# Fitting an antibody to a sheet and a glycine-tipped tail

The bacterial molybdopterin synthase sulfur carrier subunit posed two chemical problems at one site. Its β-strands exposed hydrophobic side chains among charged ones, while its C-terminal tail ended in two glycines that offered only backbone. An antibody covering both would have to shield the greasy surface from water while compensating any polar groups it buried.

Target sequence: MDVLYFAWVRERIGLPKERIETTAATVAELVEELKAREERYEAAFADLSALRVAVDQELTDFDAPLAGVREVAFFPPMTGG

Starting antibody Fv: VH: QVQLQESGPGLVKPSETLSLTCTVSGFSIDDGFDHWVRQAPGKGLEWLGVILNEKYPFYNTPFTSRLTISVDTSKNQFSLKLSSVTAADTAVYYCARGDDDGRTHWGQGTLVTVSS VL: EIVLTQSPDFQSVTPKEKVTITCRASQSVDIYLHWYQQKPDQSPKLLIKHATTLASGIPSRFSGSGSGTDFTLTINSLEAEDAATYYCQQSYSLLITFGQGTKLEIK

Co-folded model of the target and the binder:
Amino acid sequence: MDVLYFAWVRERIGLPKERIETTAATVAELVEELKAREERYEAAFADLSALRVAVDQELTDFDAPLAGVREVAFFPPMTGG
Amino acid sequence: QVQLQESGPGLVKPSETLSLTCTVSGFSIDDGFDHWVRQAPGKGLEWLGVILNEKYPFYNTPFTSRLTISVDTSKNQFSLKLSSVTAADTAVYYCARGDDDGRTHWGQGTLVTVSS
Amino acid sequence: EIVLTQSPDFQSVTPKEKVTITCRASQSVDIYLHWYQQKPDQSPKLLIKHATTLASGIPSRFSGSGSGTDFTLTINSLEAEDAATYYCQQSYSLLITFGQGTKLEIK
């Protein structure tokens, strides 16, 4: 699946997106896989309350299932418009 | 300096599509959170939707069937299309940009009147 | 949908007085609550971000407090130019919402 990073998440990871092969069942499990890779991932995902996630362009939460998912996006909460 | 400018017709007939464009200057549009907000005369602010970095639109629930937000990065513009309008869609329309460091930029707003 | 309820809807105030406006969220928005000032025929202007942080160029007589569901905007010594409508706005959800507004007028 494709994993996309926006705003300061992208800056901390150092990539706008990457292709990930995973057996994770949920977004939370995928996050733990990513955090185990390197310190920059651990730093980016340290506090999930500071993050939002979309699965196949639908806003969801971190317990969302990944079966059949093509794309996951991580981004921070926005300041207003 | 960052500037946003709304443009488009000020008068739209009922049942037609309201179409507005926001032109952004002072930075590239492919990095940020680009919003449309409206305000009916004498009323409060109503958020319509956002598009993240040209790719991820999210729409306020009442508008999911009628609203499209899109980006043209070559022109540094993002756009609003609201279909099947009625008099209830008469408002001042603002484009706005928020970033993750808490800065906000608003256009001056443009009045769109829906009338026969 | 996260509903933001402001109080009061309207207040007529004397210059130099302290003014307090409240915003209550229907569920926790943590610190992701912002305050805007809007004068007639103008775009909204950000005053306070993340509940308590003063936006750039905003006078120090403005302050914000709160977290979770209960938030307050304070103007410590009202000036005539502060006559405006004030809105709270949450960004905890991508489905952004605004409070209904509080109109301040000068006596």
């Amino acid at each position: 699946m494709d994993v996309l990073y926006f705003a300061w998440v992208r800056e901390r990871i150092g990539l706008p997106k990457e292709r990930i092969e995973t057996t994770a069942a949920t977004v939370a499990e995928l996050v733990e896989e990513l955090k185990a890779r390197e310190e920059r991932y651990e730093a980016a995902f340290a506090d999930l309350s500071a993050l939002r996630v979309a699965v196949d362009q639908e806003l969801t939460d971190f317990d969302a299932p990944l079966a059949g998912v093509r794309e996951v996006a991580f981004f921070p909460p926005m300041t207003g418009g | 300096q960052v500037q946003l400018q709304e443009s488009g017709p000020g008068l739209v007939k009922p049942s037609e599509t309201l179409s507005l464009t926001c032109t952004v200057s002072g930075f590239s549009i492919d990095d940020g959170f680009d919003h449309w907000v409206r305000q009916a005369p004498g009323k409060g602010l109503e958020w319509l939707g956002v598009i993240l970095n040209e790719k991820y639109p999210f729409y306020n629930t009442p508008f999911t069937s009628r609203l499209t937000i899109s980006v043209d990065t070559s022109k540094n513009q993002f756009s609003l299309k609201l279909s099947s309008v009625t008099a209830a869609d008469t408002a001042v329309y603002y484009c706005a940009r928020g970033d993750d460091d808490g800065r906000t930029h608003w256009g001056q707003g443009t009045l769109v009147t829906v009338s026969s | 949908e996260i509903v933001l309820t402001q109080s009061p809807d309207f207040q007529s105030v004397t210059p130099k007085e302290k003014v307090t406006i409240t915003c209550r969220a229907s569920q926790s928005v943590d610190i992701y609550l912002h305050w805007y000032q809007q004068k007639p025929d103008q775009s909204p202007k950000l005053l306070i971000k993340h509940a308590t942080t003063l936006a750039s160029g905003i006078p120090s007589r403005f302050s914000g407090s709160g977290s979770g569901t209960d938030f307050t905007l304070t103007i410590n010594s009202l000036e005539a130019e502060d006559a405006a409508t004030y809105y709270c706005q949450q960004s905890y959800s991508l489905l952004i919402t605004f409070g209904q507004g509080t109109k301040l007028e000068i006596k």

All structures and effects on binding described here were computed predictions, not measurements. The prefixes H: and L: mark the antibody's heavy and light chains, residues without a prefix belong to the target, and numbering is sequential along each chain. Each candidate was built from, and compared with, the best design so far, called the template.

## Candidate 1: L:Y32D + L:H34Q

For binding to the target, L:Y32D + L:H34Q was predicted to be harmful. In CDR-L1, L:Tyr32 had rested against Pro77 and L:His34 against Thr79, both in the tail. The candidate could not be placed reliably, so its contacts were unknown. Trading two rings for flexible or charged side chains probably removed support for the tail, although neither substitution was isolated. The starting design remained the template.

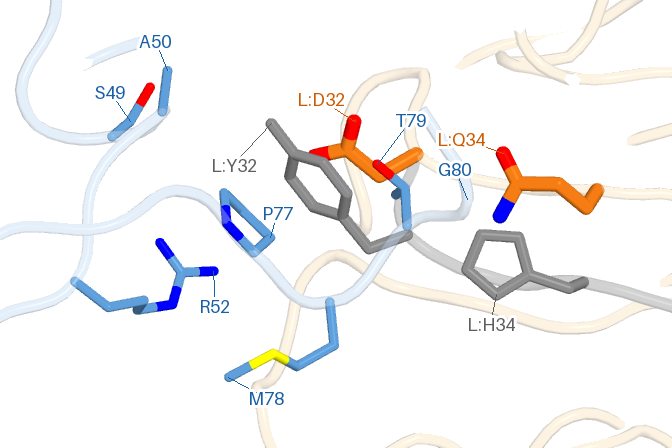
L:Y32D + L:H34Q near Pro77, Met78 and Thr79, with old side chains gray, new ones orange and target residues blue. These views use one predicted model apiece and draw its polar contacts as dashes; the discussion ignores those that don't recur across predictions.

## Candidate 2: H:F58D + L:S91M

H:F58D + L:S91M rendered the modelled binder far less sticky toward the target. H:Phe58 in CDR-H2 had covered Ala54 and Leu59, while L:Ser91 in CDR-L3 had hydrogen-bonded to the Met78 backbone. No dependable arrangement emerged afterward. A carboxylate would suit that hydrophobic patch poorly, and methionine lacks serine's hydroxyl, so either could have been responsible. Both were discarded.

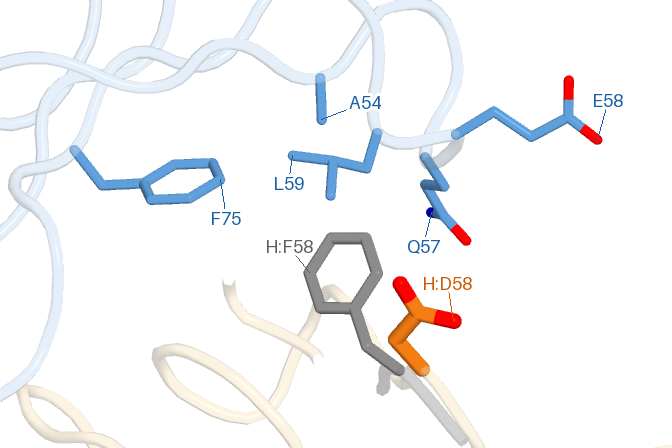
H:F58D, laid onto the earlier design's pose, beside Ala54, Leu59 and Phe75.

## Candidate 3: H:H35I

H:H35I was expected to leave the strength of the complex about unchanged. H:His35 in CDR-H1 had lain against Met78 and Gly81, whereas isoleucine only grazed Gly80. Elsewhere, H:Tyr56 gained contact with Ala54. The histidine's packing apparently contributed little in this template, or its loss was offset. The substitution was not kept.

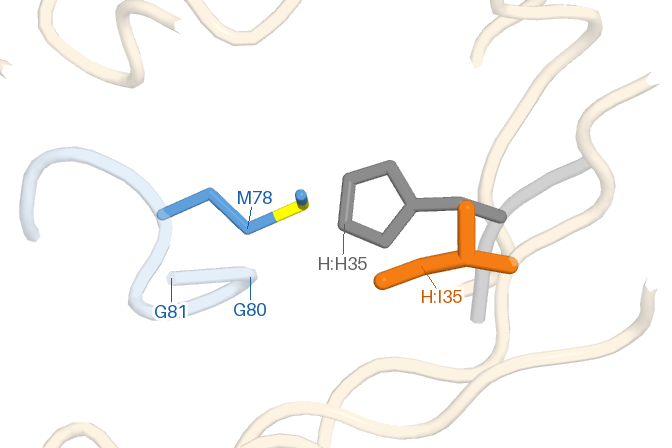
H:H35I beside Met78, Gly80 and Gly81.

## Candidate 4: L:L94G

When L:L94G was made, predicted binding went up. L:Leu94 in CDR-L3 had pressed against Leu59, Phe75 and Met78, and glycine merely brushed Leu59 and Met78. Lost hydrophobic contact did not explain a gain. The leucine may have crowded the interface, or glycine may have allowed a more comfortable loop conformation. This candidate became the template.

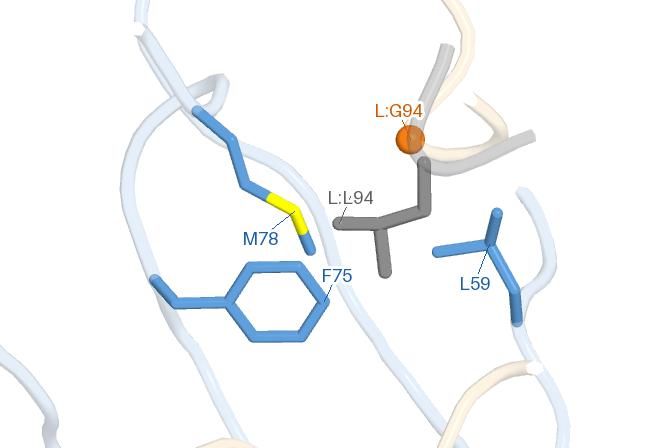
L:L94G with Leu59, Phe75 and Met78.

## Candidate 5: L:G94Y

L:G94Y was detrimental to computed binding. Tyrosine restored packing between this CDR-L3 position and Leu59, and H:Phe33 picked up Phe75. Leucine and tyrosine had thus both touched the target more than glycine and both fared worse, suggesting that space or backbone freedom mattered more here than contact. Glycine stayed.

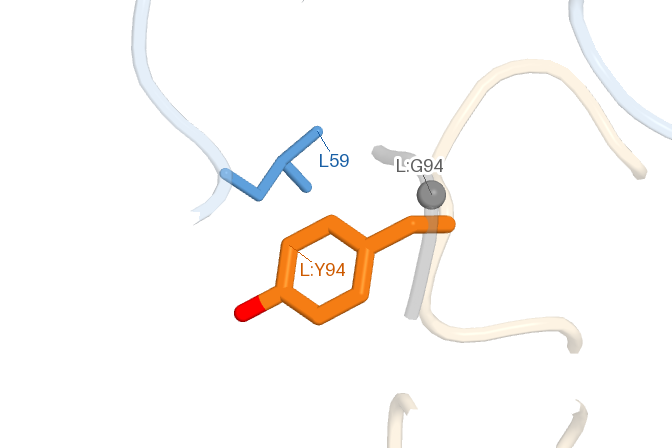
L:G94Y next to Leu59.

## Candidate 6: H:H35T

H:H35T left the binder, as modelled, about as sticky as before. In this template H:His35 lay against Gly81, and threonine did the same. A hydrogen bond also appeared between L:Tyr32 and the Ser49 backbone, without evident benefit. Together with the isoleucine result, this suggested that the position did not require a ring. The template was unchanged.

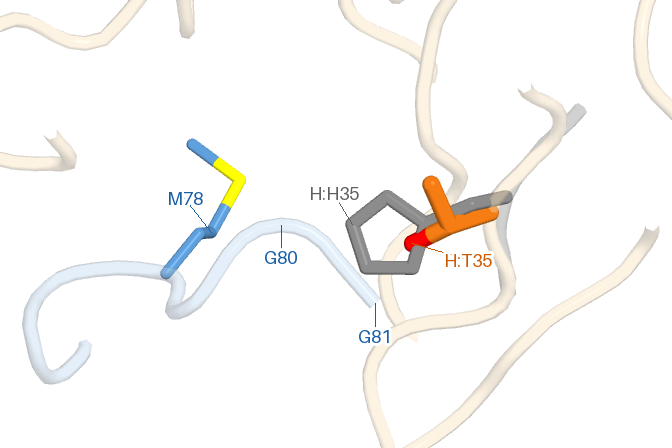
H:H35T near Met78, Gly80 and Gly81.

## Candidate 7: H:F58Y

H:F58Y was expected to weaken the complex greatly. H:Phe58 had been nestled among Ala54, Leu59, Phe75 and Met78, and the tyrosine version gave no trustworthy placement. The only chemical difference was a hydroxyl. In such nonpolar surroundings, that group probably lacked either room or a partner to replace the water it would shed. Phenylalanine was retained.

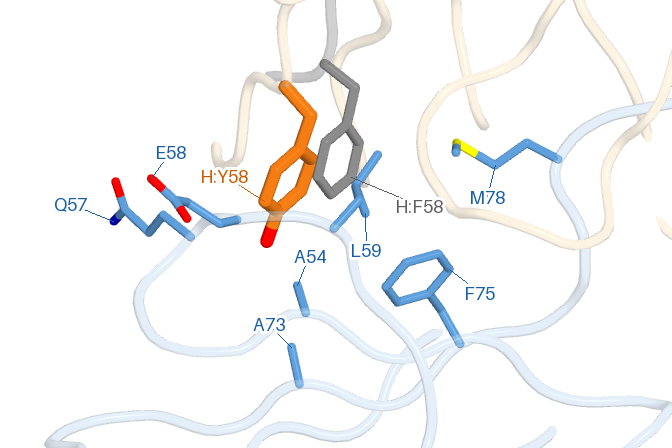
H:F58Y among Ala54, Leu59, Phe75 and Met78.

## Candidate 8: H:Y56S

With H:Y56S, predicted binding went down sharply. H:Tyr56 in CDR-H2 had spread across Leu4, Phe6, Ala54, Gln57 and Ala73 while hydrogen-bonding to Glu71. The serine candidate's position on the target was uncertain. Serine kept a hydroxyl but presumably could neither cover the sheet nor reach the glutamate, two jobs that tyrosine did at once. The template kept its tyrosine.

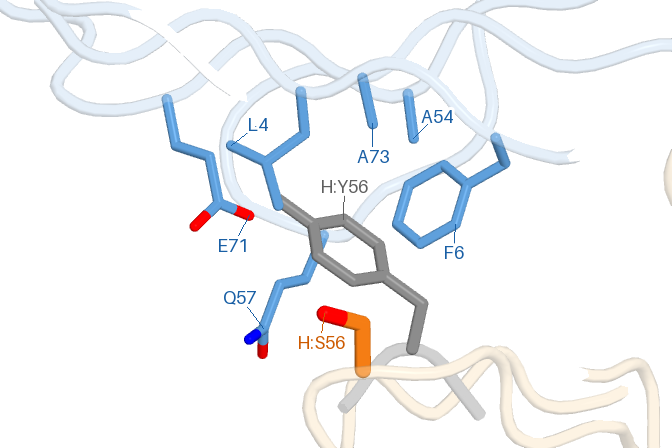
H:Y56S with Leu4, Phe6, Gln57 and Glu71.

## Candidate 9: L:T52S

For predicted binding, L:T52S was inconsequential. Neither threonine nor serine at this CDR-L2 position made lasting contact with the target. Removing a methyl group outside the contact surface plausibly left the interface undisturbed, and the substitution was not adopted.

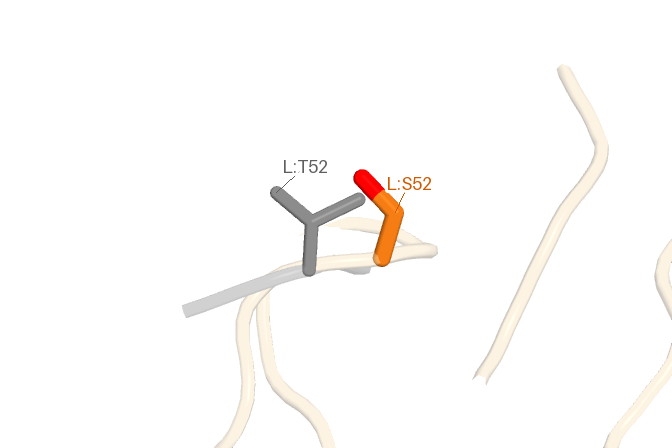
L:T52S, with no target residue close enough to be drawn.

## Candidate 10: L:I96N

L:I96N rendered the modelled binder much stickier. L:Ile96 in CDR-L3 had only skimmed Met78 and Gly80, whereas asparagine hydrogen-bonded to the Met78 backbone. Elsewhere, H:Trp47 gained a hydrogen bond to the Gly81 backbone, and H:Asp100 gained one to the Trp8 backbone along with packing against Ala7. L:Ser91 gave up its own bond to Met78.

An extended tail exposes peptide groups that a hydrocarbon cannot satisfy. The amide probably supplied a suitable partner and helped the surrounding interface settle. This candidate became the template.

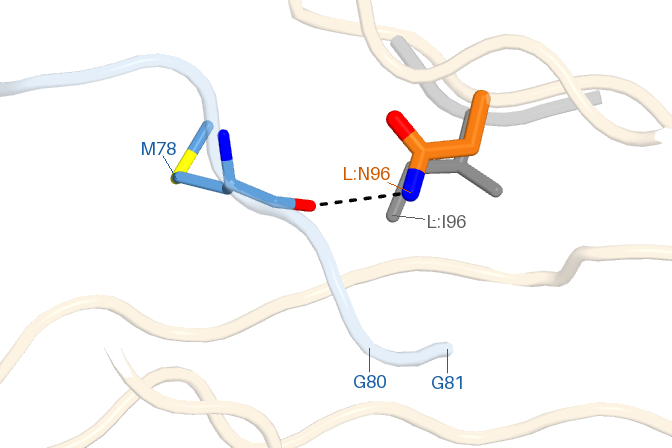
L:I96N beside Met78, Gly80 and Gly81.

## Candidate 11: L:S91G

L:S91G was expected to weaken the complex. L:Ser91 had by now been both touching and hydrogen-bonding to Thr79, while glycine formed a backbone-to-backbone bond with Met78. Contacts shifted along the tail: H:Val37 and H:Trp106 met Gly81 and L:Gln89 bonded to Gly80, but the hydrogen bonds from H:Trp47 to Gly81 and H:Thr104 to Gly80 disappeared, as did L:His34's contact with Thr79. The serine seemed to hold the tail in a more favorable position, and it stayed.

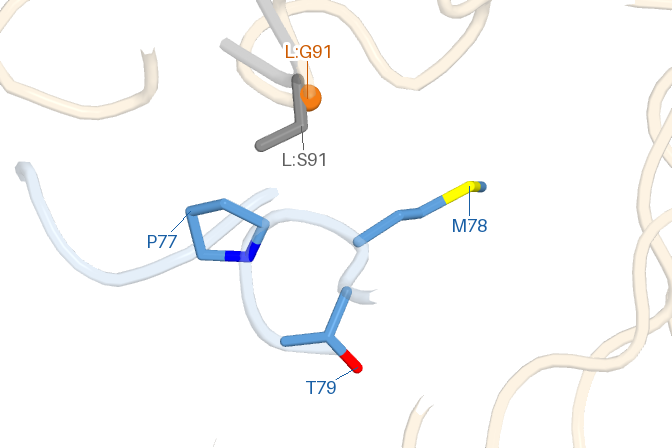
L:S91G with Pro77, Met78 and Thr79.

## Candidate 12: H:D31L + L:Y32M

When H:D31L + L:Y32M was introduced, computed binding fell. H:Asp31 in CDR-H1 had formed a salt bridge with Arg10, and leucine found no consistent partner. L:Met32 still met Pro77, as tyrosine had, but L:His34 lost its packing against Thr79, and the hydrogen bonds from L:Ser91 to Thr79 and H:Thr104 to Gly80 vanished. Either the missing charge pair or a loosened tail could have explained the decline. Neither substitution was kept.

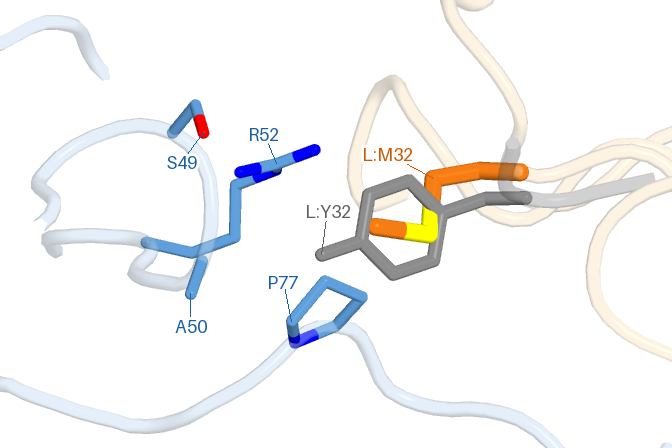
L:Y32M near Ser49, Ala50, Arg52 and Pro77.

## Candidate 13: H:D34W + H:R103D

H:D34W + H:R103D was predicted to benefit binding. The CDR-H1 position had no stable target contact as either aspartate or tryptophan, and the CDR-H3 position only grazed Gly80 as either arginine or aspartate. Elsewhere, H:Trp106 and L:Phe98 closed against Gly81 and H:Tyr56 reached Leu4, although H:Asp31 lost its salt bridge with Arg10.

Direct contacts did not explain the gain. The pair may have reshaped the pocket around the tail's tip, but neither substitution could be credited alone. Both entered the template.

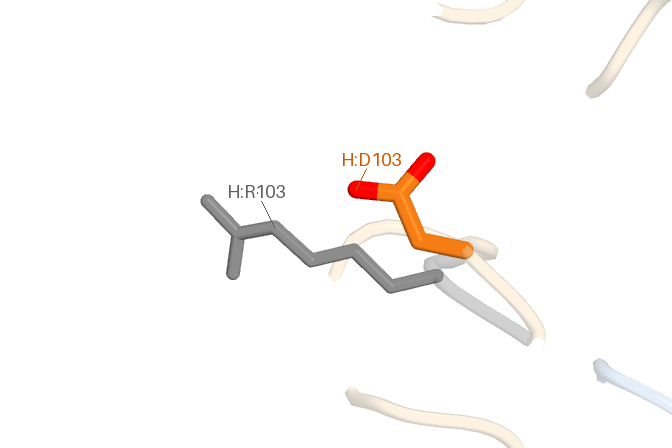
H:R103D, with no target residue near enough to be drawn.

## Candidate 14: H:F33N

H:F33N made the binder less sticky in the prediction. H:Phe33 in CDR-H1 had spanned Ala7, Pro76 and Met78. Asparagine retained only Met78 of these and added a hydrogen bond to the Gly80 backbone. H:His35 lost its bond to the Thr79 backbone, though it and H:Trp47 gained packing on the tail. The new contacts apparently could not replace a ring bridging the target's body and tail, so phenylalanine stayed.

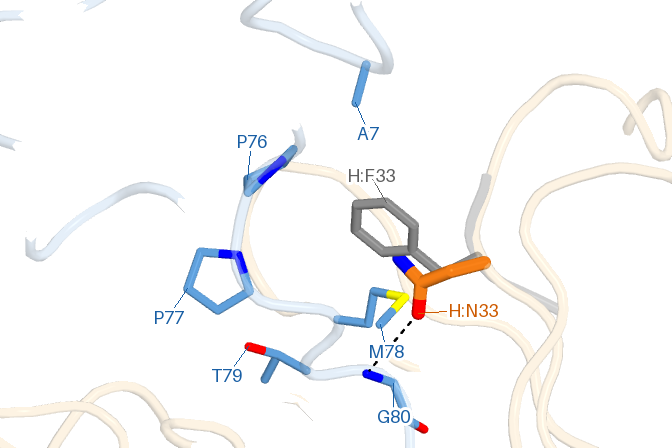
H:F33N among Ala7, Pro76, Met78 and Gly80.

## Candidate 15: H:K55I + H:T104H

H:K55I + H:T104H was expected to weaken the complex severely. H:Lys55 in CDR-H2 had lain along Gln57 and formed a salt bridge with Glu71, whereas isoleucine scarcely reached Leu4 and Gln57. In CDR-H3, H:His104 touched Thr79 in addition to threonine's partner, Gly80. L:Gln89 and L:Asn96 gained bonds to Gly80, but H:Trp47 lost its bond to Gly81, and H:Asp100 lost its Ala7 contact and Trp8 hydrogen bond. The missing charge, the added bulk beside the tail, or both may have been costly. The pair was dropped.

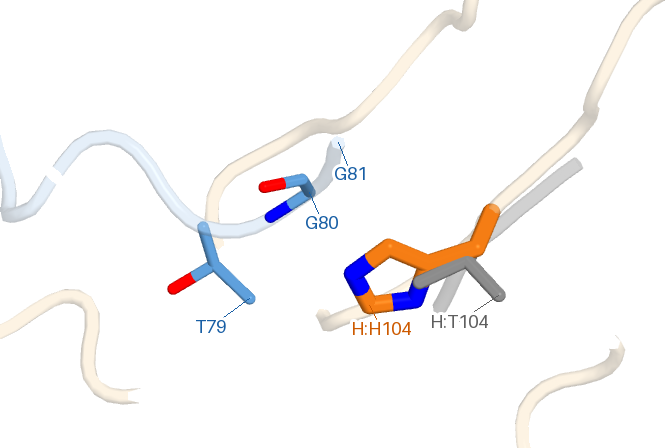
H:T104H beside Thr79, Gly80 and Gly81.

## Candidate 16: H:G98V

With H:G98V in place, modelled binding dropped steeply. H:Gly98 in CDR-H3 had sat just within reach of Thr79 and Gly80. Valine pressed against Thr79, while H:Trp47 lost its bond to Gly81, H:Thr104 its packing with Gly80, and L:Tyr92 its packing with Arg52. A branched side chain probably displaced the tail or strained the loop. Glycine was retained.

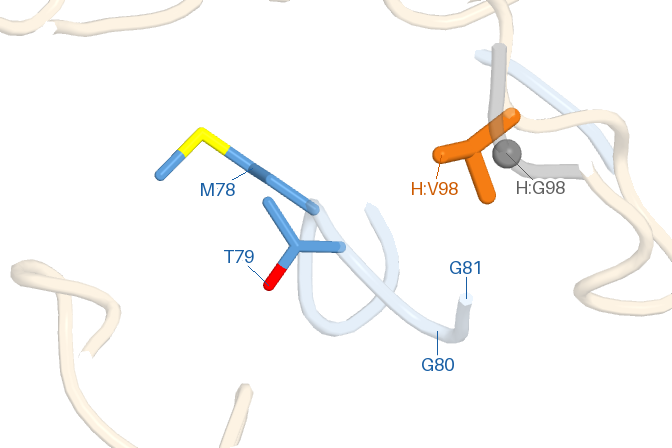
H:G98V along Met78, Thr79, Gly80 and Gly81.

## Candidate 17: H:F33R

For computed binding, H:F33R was very harmful. Like asparagine, arginine kept Met78 but surrendered Ala7 and Pro76, and H:His35 again lost its bond to Thr79. Unlike asparagine, it added no hydrogen bond and brought a charge to a nonpolar patch, which may explain the larger penalty. The template kept H:Phe33.

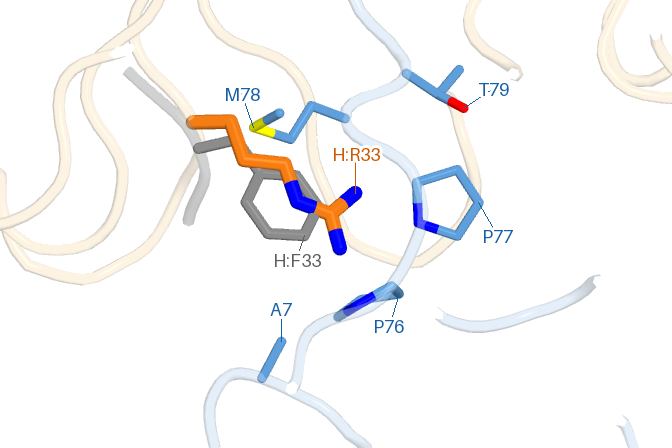
H:F33R with Ala7, Pro76 and Met78.

## Candidate 18: H:N53S + L:Y92F

H:N53S + L:Y92F rendered the modelled binder neither noticeably more nor less sticky. In CDR-H2, serine touched Phe6 as asparagine had. In CDR-L3, phenylalanine preserved both the packing and the hydrogen bond with Arg52. That bond came from the binder's backbone, which probably made the tyrosine hydroxyl dispensable. The pair was not carried forward.

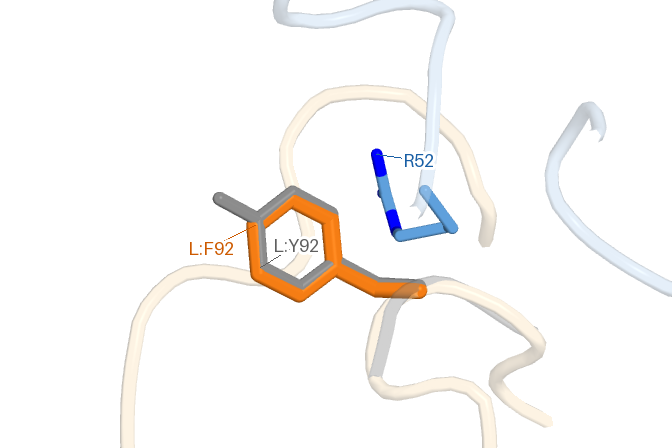
L:Y92F next to Arg52.

## The resulting design

Candidate 13 was the best overall, carrying H:D34W + H:R103D + L:L94G + L:I96N. Its predicted binding was far better than that of the starting design, and its interface was modelled with confidence.

Final antibody Fv: VH: QVQLQESGPGLVKPSETLSLTCTVSGFSIDDGFWHWVRQAPGKGLEWLGVILNEKYPFYNTPFTSRLTISVDTSKNQFSLKLSSVTAADTAVYYCARGDDDGDTHWGQGTLVTVSS VL: EIVLTQSPDFQSVTPKEKVTITCRASQSVDIYLHWYQQKPDQSPKLLIKHATTLASGIPSRFSGSGSGTDFTLTINSLEAEDAATYYCQQSYSGLNTFGQGTKLEIK

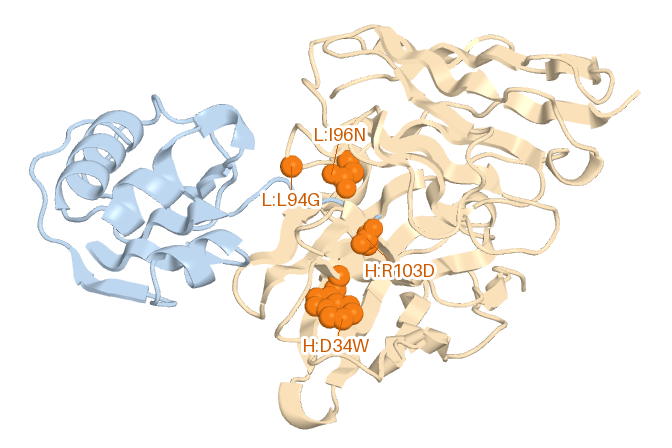
The whole final complex, with the target pale blue, the binder pale orange and side chains that differ from the start as orange spheres.

## What the predictions favored

On the hydrophobic surfaces, the predictions favored specific aromatic residues. H:Tyr56 covered the sheet and bonded to Glu71, with H:Lys55 supplying a complementary charge beside it. H:Phe58 fitted among Ala54, Leu59, Phe75 and Met78, and H:Phe33 linked Ala7 to the tail. Shrinking the first, adding a hydroxyl to the second or making the third polar all reduced predicted binding.

Along the tail, they favored compact hydrogen-bonding side chains: L:Asn96 for the Met78 and Gly81 backbone, and L:Ser91 for Thr79. H:Trp47 and L:Gln89 also bonded to Gly81, while H:Trp106 and L:Phe98 enclosed it. Glycine was preferred at H:98 and L:94, where larger residues touched more of the target yet fared worse. H:Trp34 and H:Asp103 were favored as a pair, probably indirectly, whereas H:35, H:53, L:52 and L:92 tolerated the replacements tried.

Overall, the predictions favored rings over the nonpolar patches and polar partners for the exposed backbone, and they disfavored charge in those patches or bulk where the loops and tail appeared to need room.